# Nanobody recognition of a helical site on a Bacteroides glycosyltransferase

An exposed hydrophobic surface poses a problem of fit: a binder must displace water from nonpolar side chains while leaving nearby charges paired or solvated. This site, on a glycosyltransferase family 4 protein from Bacteroides, presented helices rich in leucine, isoleucine and valine, interspersed with lysine and arginine.

Target sequence: MKNILLVLREPFLDRIPSLKSLLWFLANKGYKLTIITSESKNFTLMSFNHDKIRVLKVKQRRHMLELPTSVKIVLRSILYIAFNRIDFILGGDMIGNIISTKIAGLFNCKHVFFMLEYPQIPTNKHPQLNRLQRYENVAICKADCIITHDKWHKQFLVDNYKLPHDKIFLLPNASFTPEFTFKSDFLQERLKLS

Starting nanobody (VHH) sequence: QVQLVETGGGLVQPGGSLRLSCTASGFTLDGILMYWVRQAPGKGLEWLSGILLDTGETSYARSVKGRFTISRDNAKNTLYLQMNSLQPDDTAVYFCVKFVVDEETLDFIDYWGQGTQVTVSS

Predicted structure:
Amino acid sequence: MKNILLVLREPFLDRIPSLKSLLWFLANKGYKLTIITSESKNFTLMSFNHDKIRVLKVKQRRHMLELPTSVKIVLRSILYIAFNRIDFILGGDMIGNIISTKIAGLFNCKHVFFMLEYPQIPTNKHPQLNRLQRYENVAICKADCIITHDKWHKQFLVDNYKLPHDKIFLLPNASFTPEFTFKSDFLQERLKLS
Amino acid sequence: QVQLVETGGGLVQPGGSLRLSCTASGFTLDGILMYWVRQAPGKGLEWLSGILLDTGETSYARSVKGRFTISRDNAKNTLYLQMNSLQPDDTAVYFCVKFVVDEETLDFIDYWGQGTQVTVSS
């Protein structure tokens, strides 16, 4: 049985057309897809009408006494993969790829890195973001393959991470119209790629 | 200090039942992944069952599904494994394991109990 685990920290899958199209393509090829993510404010945004796609949601942290949402996703993913055979883990965003790398190492399974945005440049102003970027850099280097949108993202990976060209696959978003004037909004940059 | 203590092992005849207990101290069981693992003589570790304590969701290995049941009692801070229809190849040391994720690094830390022996023999 072909089984894929997608790990996605933010419940924005319906707003990432290239990732949604990839999942639909894989489901139609006979893969069973399990998506682990946080709860959506609008449940219809995360609902696929496809019998091979299942969404498992964790509740977002509401209080300081609750576990962080990313920790809940890690724990739910470990519970799932320990008792369900999977062919590979797909990381869908920064935190999703960081989590996927750690889980892939624990269970010795393959990790496919889906890259929507360029990795961020470290700054002294954001120590927590710099730490996450270091973990994302590890995930980029350890991934078994990387899917990105265009030749510019591919060339960036080759140049900055010394990755072989055959590790990086292009999945263009033909319906996407980029807007490059708003560089401080990761969600708008993500939705506007190529 | 986190401690996990397993009890309830022993000698049982084939087809018999046992209930293992794992008592936790130094933390509550809420919001934690816990599981049961066994190691038969001369063999590697086998993951048997796990539970997410914040949702109650459970999973089972195919070798024990339908025979073993994981459950918990939050008032007693205790995790259970009900084992039915035991056979000689269920003979092993059974461990309770707590899986903890570092909130900042997302690294994994596992805590193990001492283990309890289960022997199935006629």

Binding was never measured, and every structure and outcome described here was computed. Each mutant was compared with the parent sequence, meaning the best design up to that point. All substitutions were in the binder, in or beside its recognition loops, CDR1 to CDR3.

## D107W

The D107W mutant was predicted to bind far more loosely than the parent sequence. In CDR3, D107 had formed a salt bridge with target K102, whereas the mutant could not be placed reliably. Replacing the carboxylate with a bulky, neutral ring probably left that lysine without its partner.

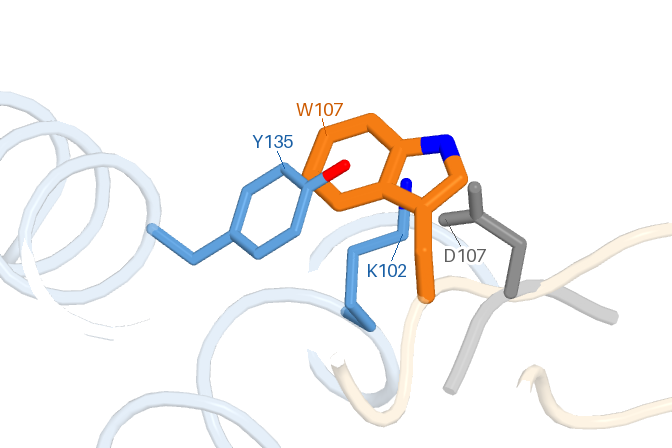
D107W beside target K102 and Y135, with the old side chain in gray, the new one in orange and target residues in blue. In every panel, a dashed line is a polar contact in that particular model; the description keeps to bonds found in a majority of the models.

## I32G

The binder bearing I32G was predicted to stick far better than the parent sequence, and the substitution was carried forward. In CDR1, I32 had made no steady contact, and glycine only grazed target L67 and L75. Such slight contacts did not explain the gain; glycine may have let the loop settle more comfortably.

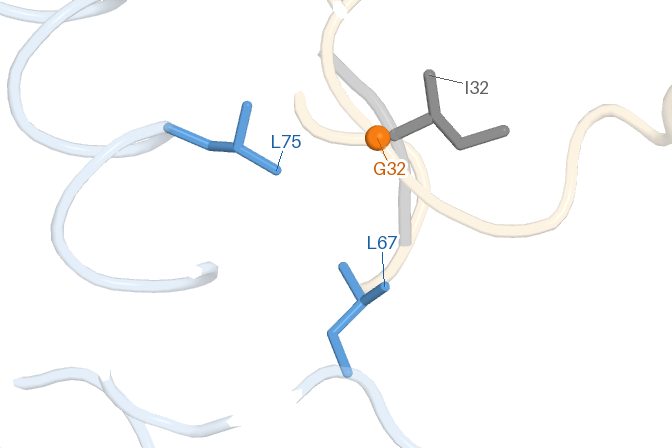
I32G with target L67 and L75.

## L52K and V101Q

With L52K and V101Q, predicted recognition was far poorer. L52 in CDR2 had rested against target L75, R76 and L79, and V101 in CDR3 against target V71, V74 and L75. No dependable complex emerged. Burying polar groups on this surface was presumably costly, although the two effects could not be separated.

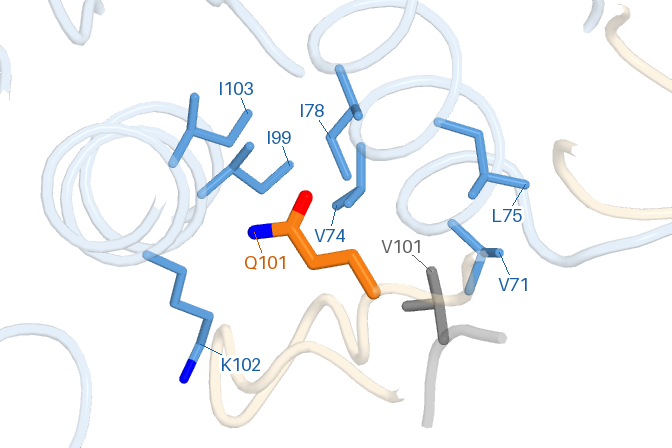
V101Q overlaid on the parent pose, near target V71, V74 and L75.

## F99E

F99E made the binder far less sticky in the model. The ring of F99 in CDR3 had lain against target I78, and the glutamate mutant found no convincing position. A carboxylate would probably lose hydration there with little in return.

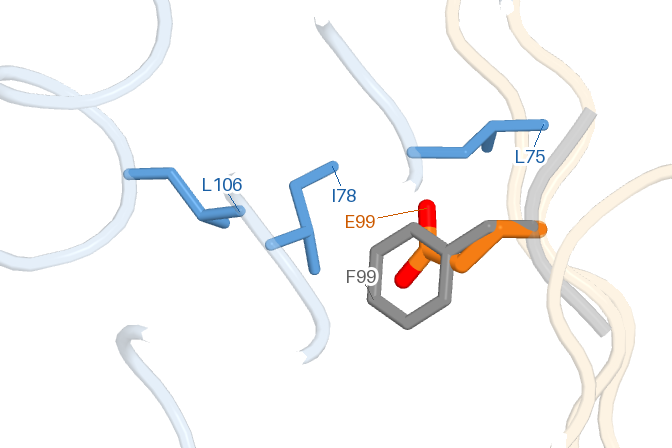
F99E overlaid on the parent pose, with target L75, I78 and L106.

## F99E and F108P

Modelled with the target, the mutant combining F99E and F108P seemed a far weaker binder. Within CDR3, F99 had touched target I78, while F108 had spanned target V74, I78, K102, I103 and L106. The new arrangement was uncertain. Since F99E alone caused a large loss, this pair said little about proline.

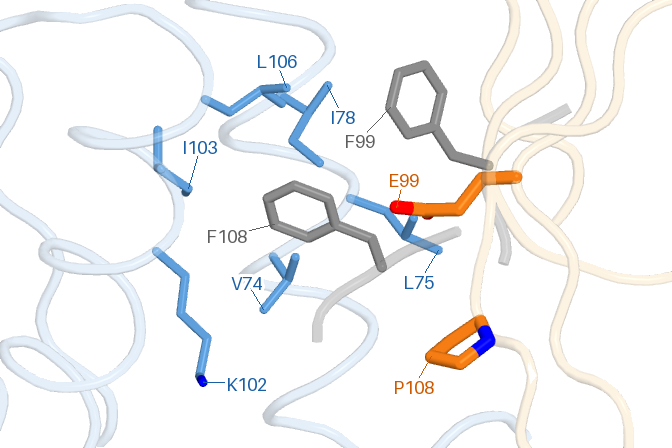
F99E and F108P overlaid on the parent pose, around target V74, I78, K102 and L106.

## I109S

I109S in CDR3 was predicted to disfavor binding. I109 had lacked a steady contact, whereas serine hydrogen-bonded to target Y135, including through the backbone. The binder also sat differently, so these bonds were not simply added to the existing interface and may not have repaid the rearrangement.

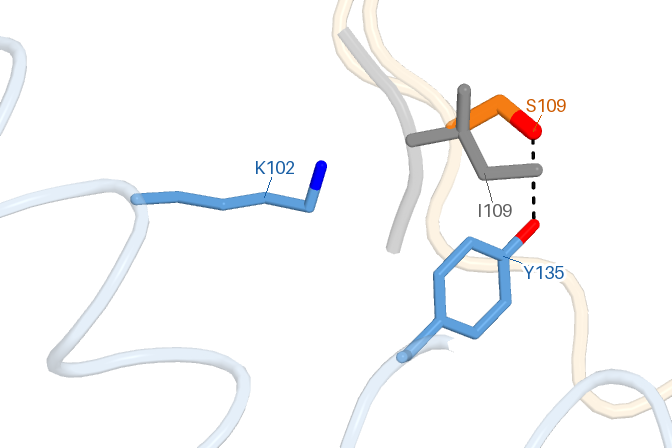
I109S near target K102 and Y135, with the parent overlaid on the new pose.

## E57Y and F108Q

Together, E57Y and F108Q gave far looser predicted binding. E57 in CDR2 had formed a salt bridge with target R76, and binder F108 had covered the patch around target I78. The mutant had no well-defined placement. Lost charge pairing, lost nonpolar contact or both could have been responsible.

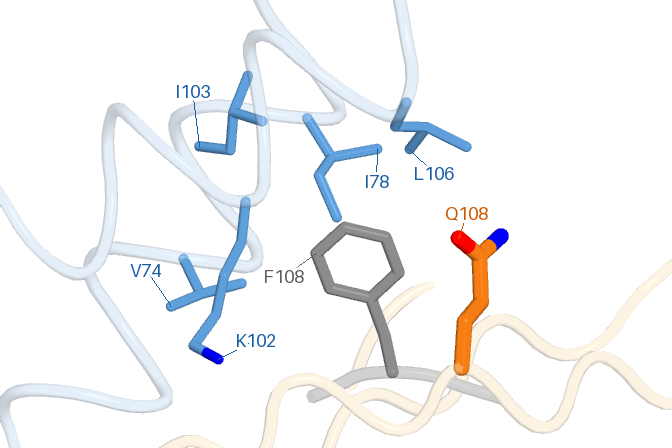
F108Q overlaid on the parent pose, with target V74, I78, K102, I103 and L106.

## S59L

The binder bearing S59L was expected to stick far worse than the parent sequence. S59 in CDR2 had fitted against target L79 and F83, but the mutant's contacts could not be established. Although leucine matched those neighbours chemically, it may have been too large for the space.

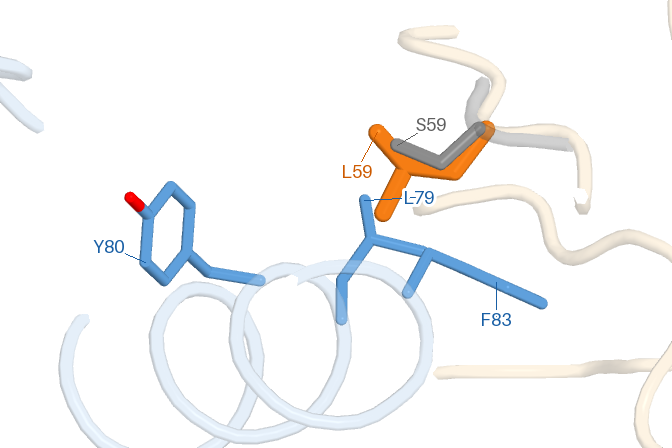
S59L overlaid on the parent pose, beside target L79, Y80 and F83.

## T105A and F108Y

With T105A and F108Y in CDR3, computed recognition was far poorer. Binder T105 had touched target Y135 and made a backbone hydrogen bond to target K102; in an altered pose, alanine made one to target R131 instead. Binder residue 108 left the patch around target I78 for target S70, I95, L132 and Y135. The added hydroxyl may have suited the old patch poorly, but neither substitution was tested alone.

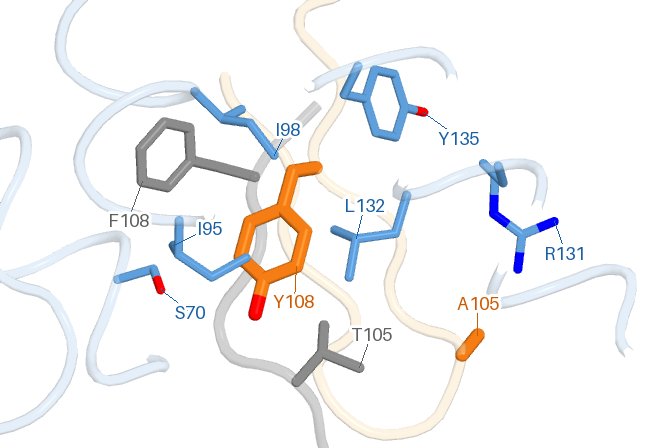
T105A and F108Y near target S70, I95, R131 and Y135, with the parent overlaid on the new pose.

## L33Y and V101F

L33Y and V101F left the modelled binder far less sticky. L33 in CDR1 had nestled against target L75, I78 and L79, with binder V101 covering the adjoining stretch of helix. No reliable pose remained, suggesting that one or both aromatic rings crowded a close aliphatic fit.

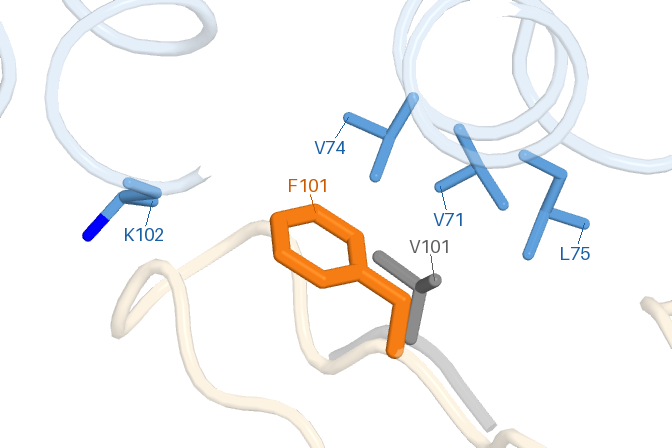
V101F overlaid on the parent pose, with target V71, V74, L75 and K102.

## L52N

The L52N mutant appeared a far weaker binder in the prediction. Leucine had contacted target L75, R76 and L79, whereas asparagine yielded no trustworthy complex. Because the two side chains are broadly similar in size, polarity was the likelier cause.

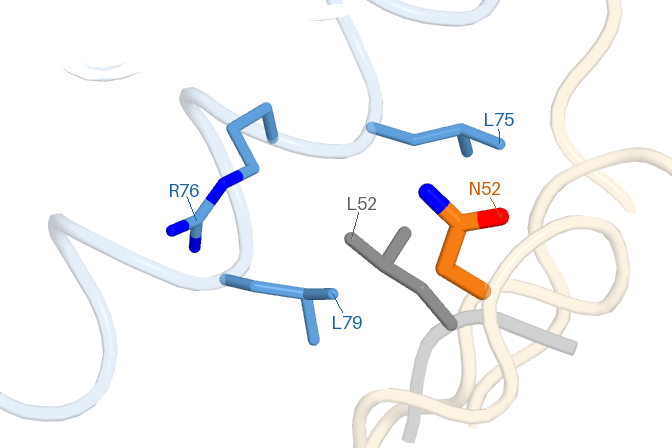
L52N with target L75, R76 and L79.

## D54E and L106I

D54E in CDR2 and L106I in CDR3 together strongly disfavored predicted binding. Binder D54 had only brushed target L67 and K72, while binder L106 had lodged among target S70, V74, I99 and K102. The mutant's position was unresolved. Both substitutions preserved chemical character, which pointed to length or branching without identifying the residue responsible.

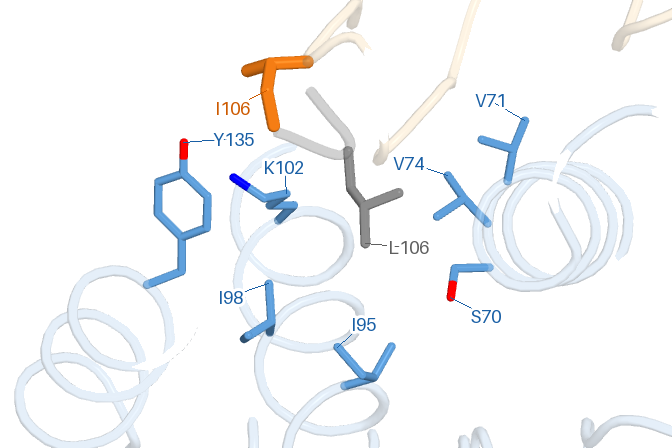
Binder L106I overlaid on the parent pose, near target S70, V74, I98 and K102.

## F108P and D110P

The mutant with F108P and D110P was predicted to bind more tightly and became the parent sequence. In CDR3, P108 retained contact with target I78, K102 and L106 but gave up V74 and I103; residue 110 made no steady contact before or after.

Elsewhere, binder E104 gained a salt bridge with target R131, binder E57 reached target L79, and binder F99 reached target L106. Binder E103 lost target V71, binder L106 lost target V74, and binder T105 lost its backbone bond to target K102. Proline restricts backbone motion, so the pair may have stabilized a favorable loop shape, though neither could be credited alone.

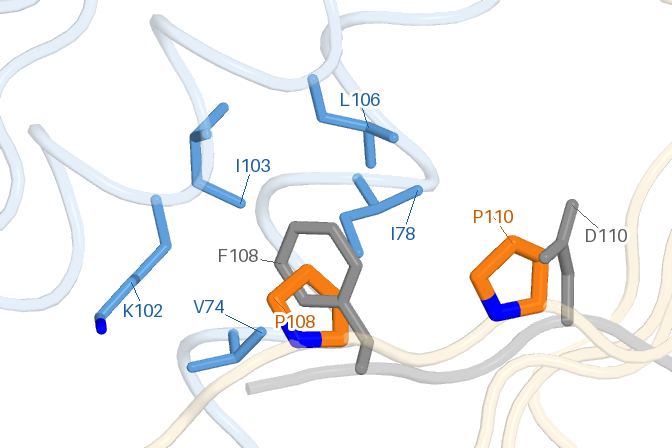
F108P and D110P with target V74, I78, K102, I103 and L106.

## L52V

The binder bearing L52V was computed to stick worse than the parent sequence. Valine kept contact with target L79 but no longer reached L75 or R76. Nonpolar character was apparently insufficient without leucine's length.

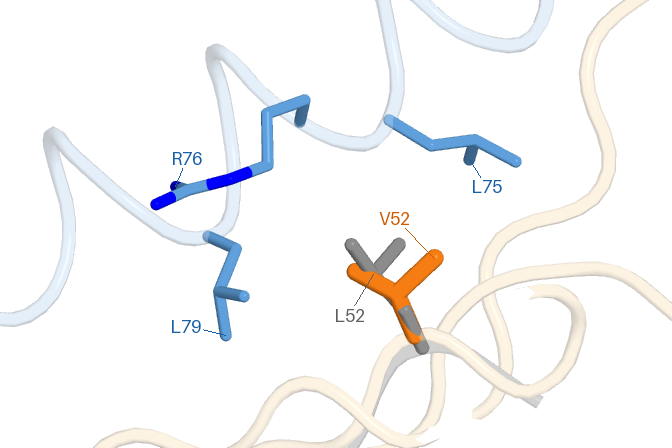
L52V with target L75, R76 and L79.

## Y35I

In the Y35I mutant, predicted recognition improved, and the substitution was kept. Y35 in CDR1 had hydrogen-bonded to the backbone of target I78 and L79 and pressed against those residues, A82 and F83. Isoleucine merely skimmed target A82 and F83, and binder E57 lost contact with target L79. The contacts did not account for the gain; relief of crowding was one possibility.

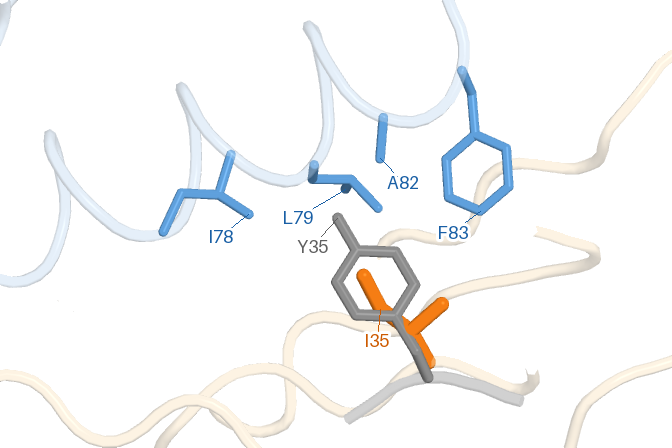
Y35I with target I78, L79, A82 and F83.

## V101W

V101W was predicted to disfavor binding strongly. Tryptophan retained target V71 and V74 but lost L75. Along CDR3, E103 lost target P68, and binder L106 exchanged target S70 and I99 for Y135. Backbone hydrogen bonds appeared from binder E104 to target Y135 and from binder T105 to target K102. The large ring probably displaced the loop at a cost these bonds could not offset.

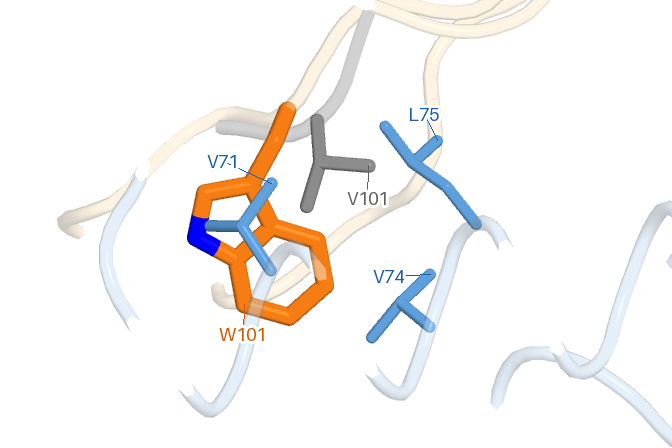
V101W with target V71, V74 and L75.

## I32G, Y35I, F108P and D110P combined

The best design in the series carried I32G, Y35I, F108P and D110P. It was predicted to bind far better than the starting nanobody, with a confidently modelled interface.

Final sequence: QVQLVETGGGLVQPGGSLRLSCTASGFTLDGGLMIWVRQAPGKGLEWLSGILLDTGETSYARSVKGRFTISRDNAKNTLYLQMNSLQPDDTAVYFCVKFVVDEETLDPIPYWGQGTQVTVSS

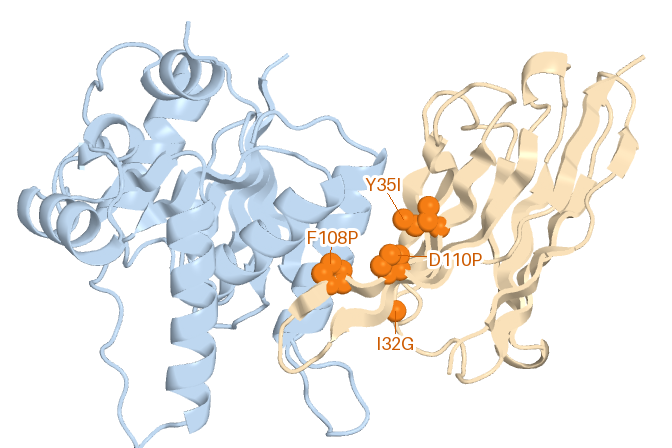
The final complex, with the target in pale blue, the binder in pale orange and side chains differing from the start as orange spheres.

The predictions favored a closely fitted nonpolar core. Aliphatic binder residues L33, L52 and V101 covered the target helix from V71 to L79, and binder L106 met target S70 and I99. Binder F99 and P108 shared target I78 and L106, while framework W47 and the small S59 met target F83. Acidic binder residues E57 and D107 complemented target R76 and K102.

Around this core, the predictions preferred glycine at binder position 32, isoleucine at 35 and prolines together at 108 and 110. They argued against a polar or shorter side chain at 52, negative charge at 99, added bulk at 59 or 101, and exchanging the acid at 107 for a large aromatic ring. Matching size and polarity appeared to matter more than adding contacts.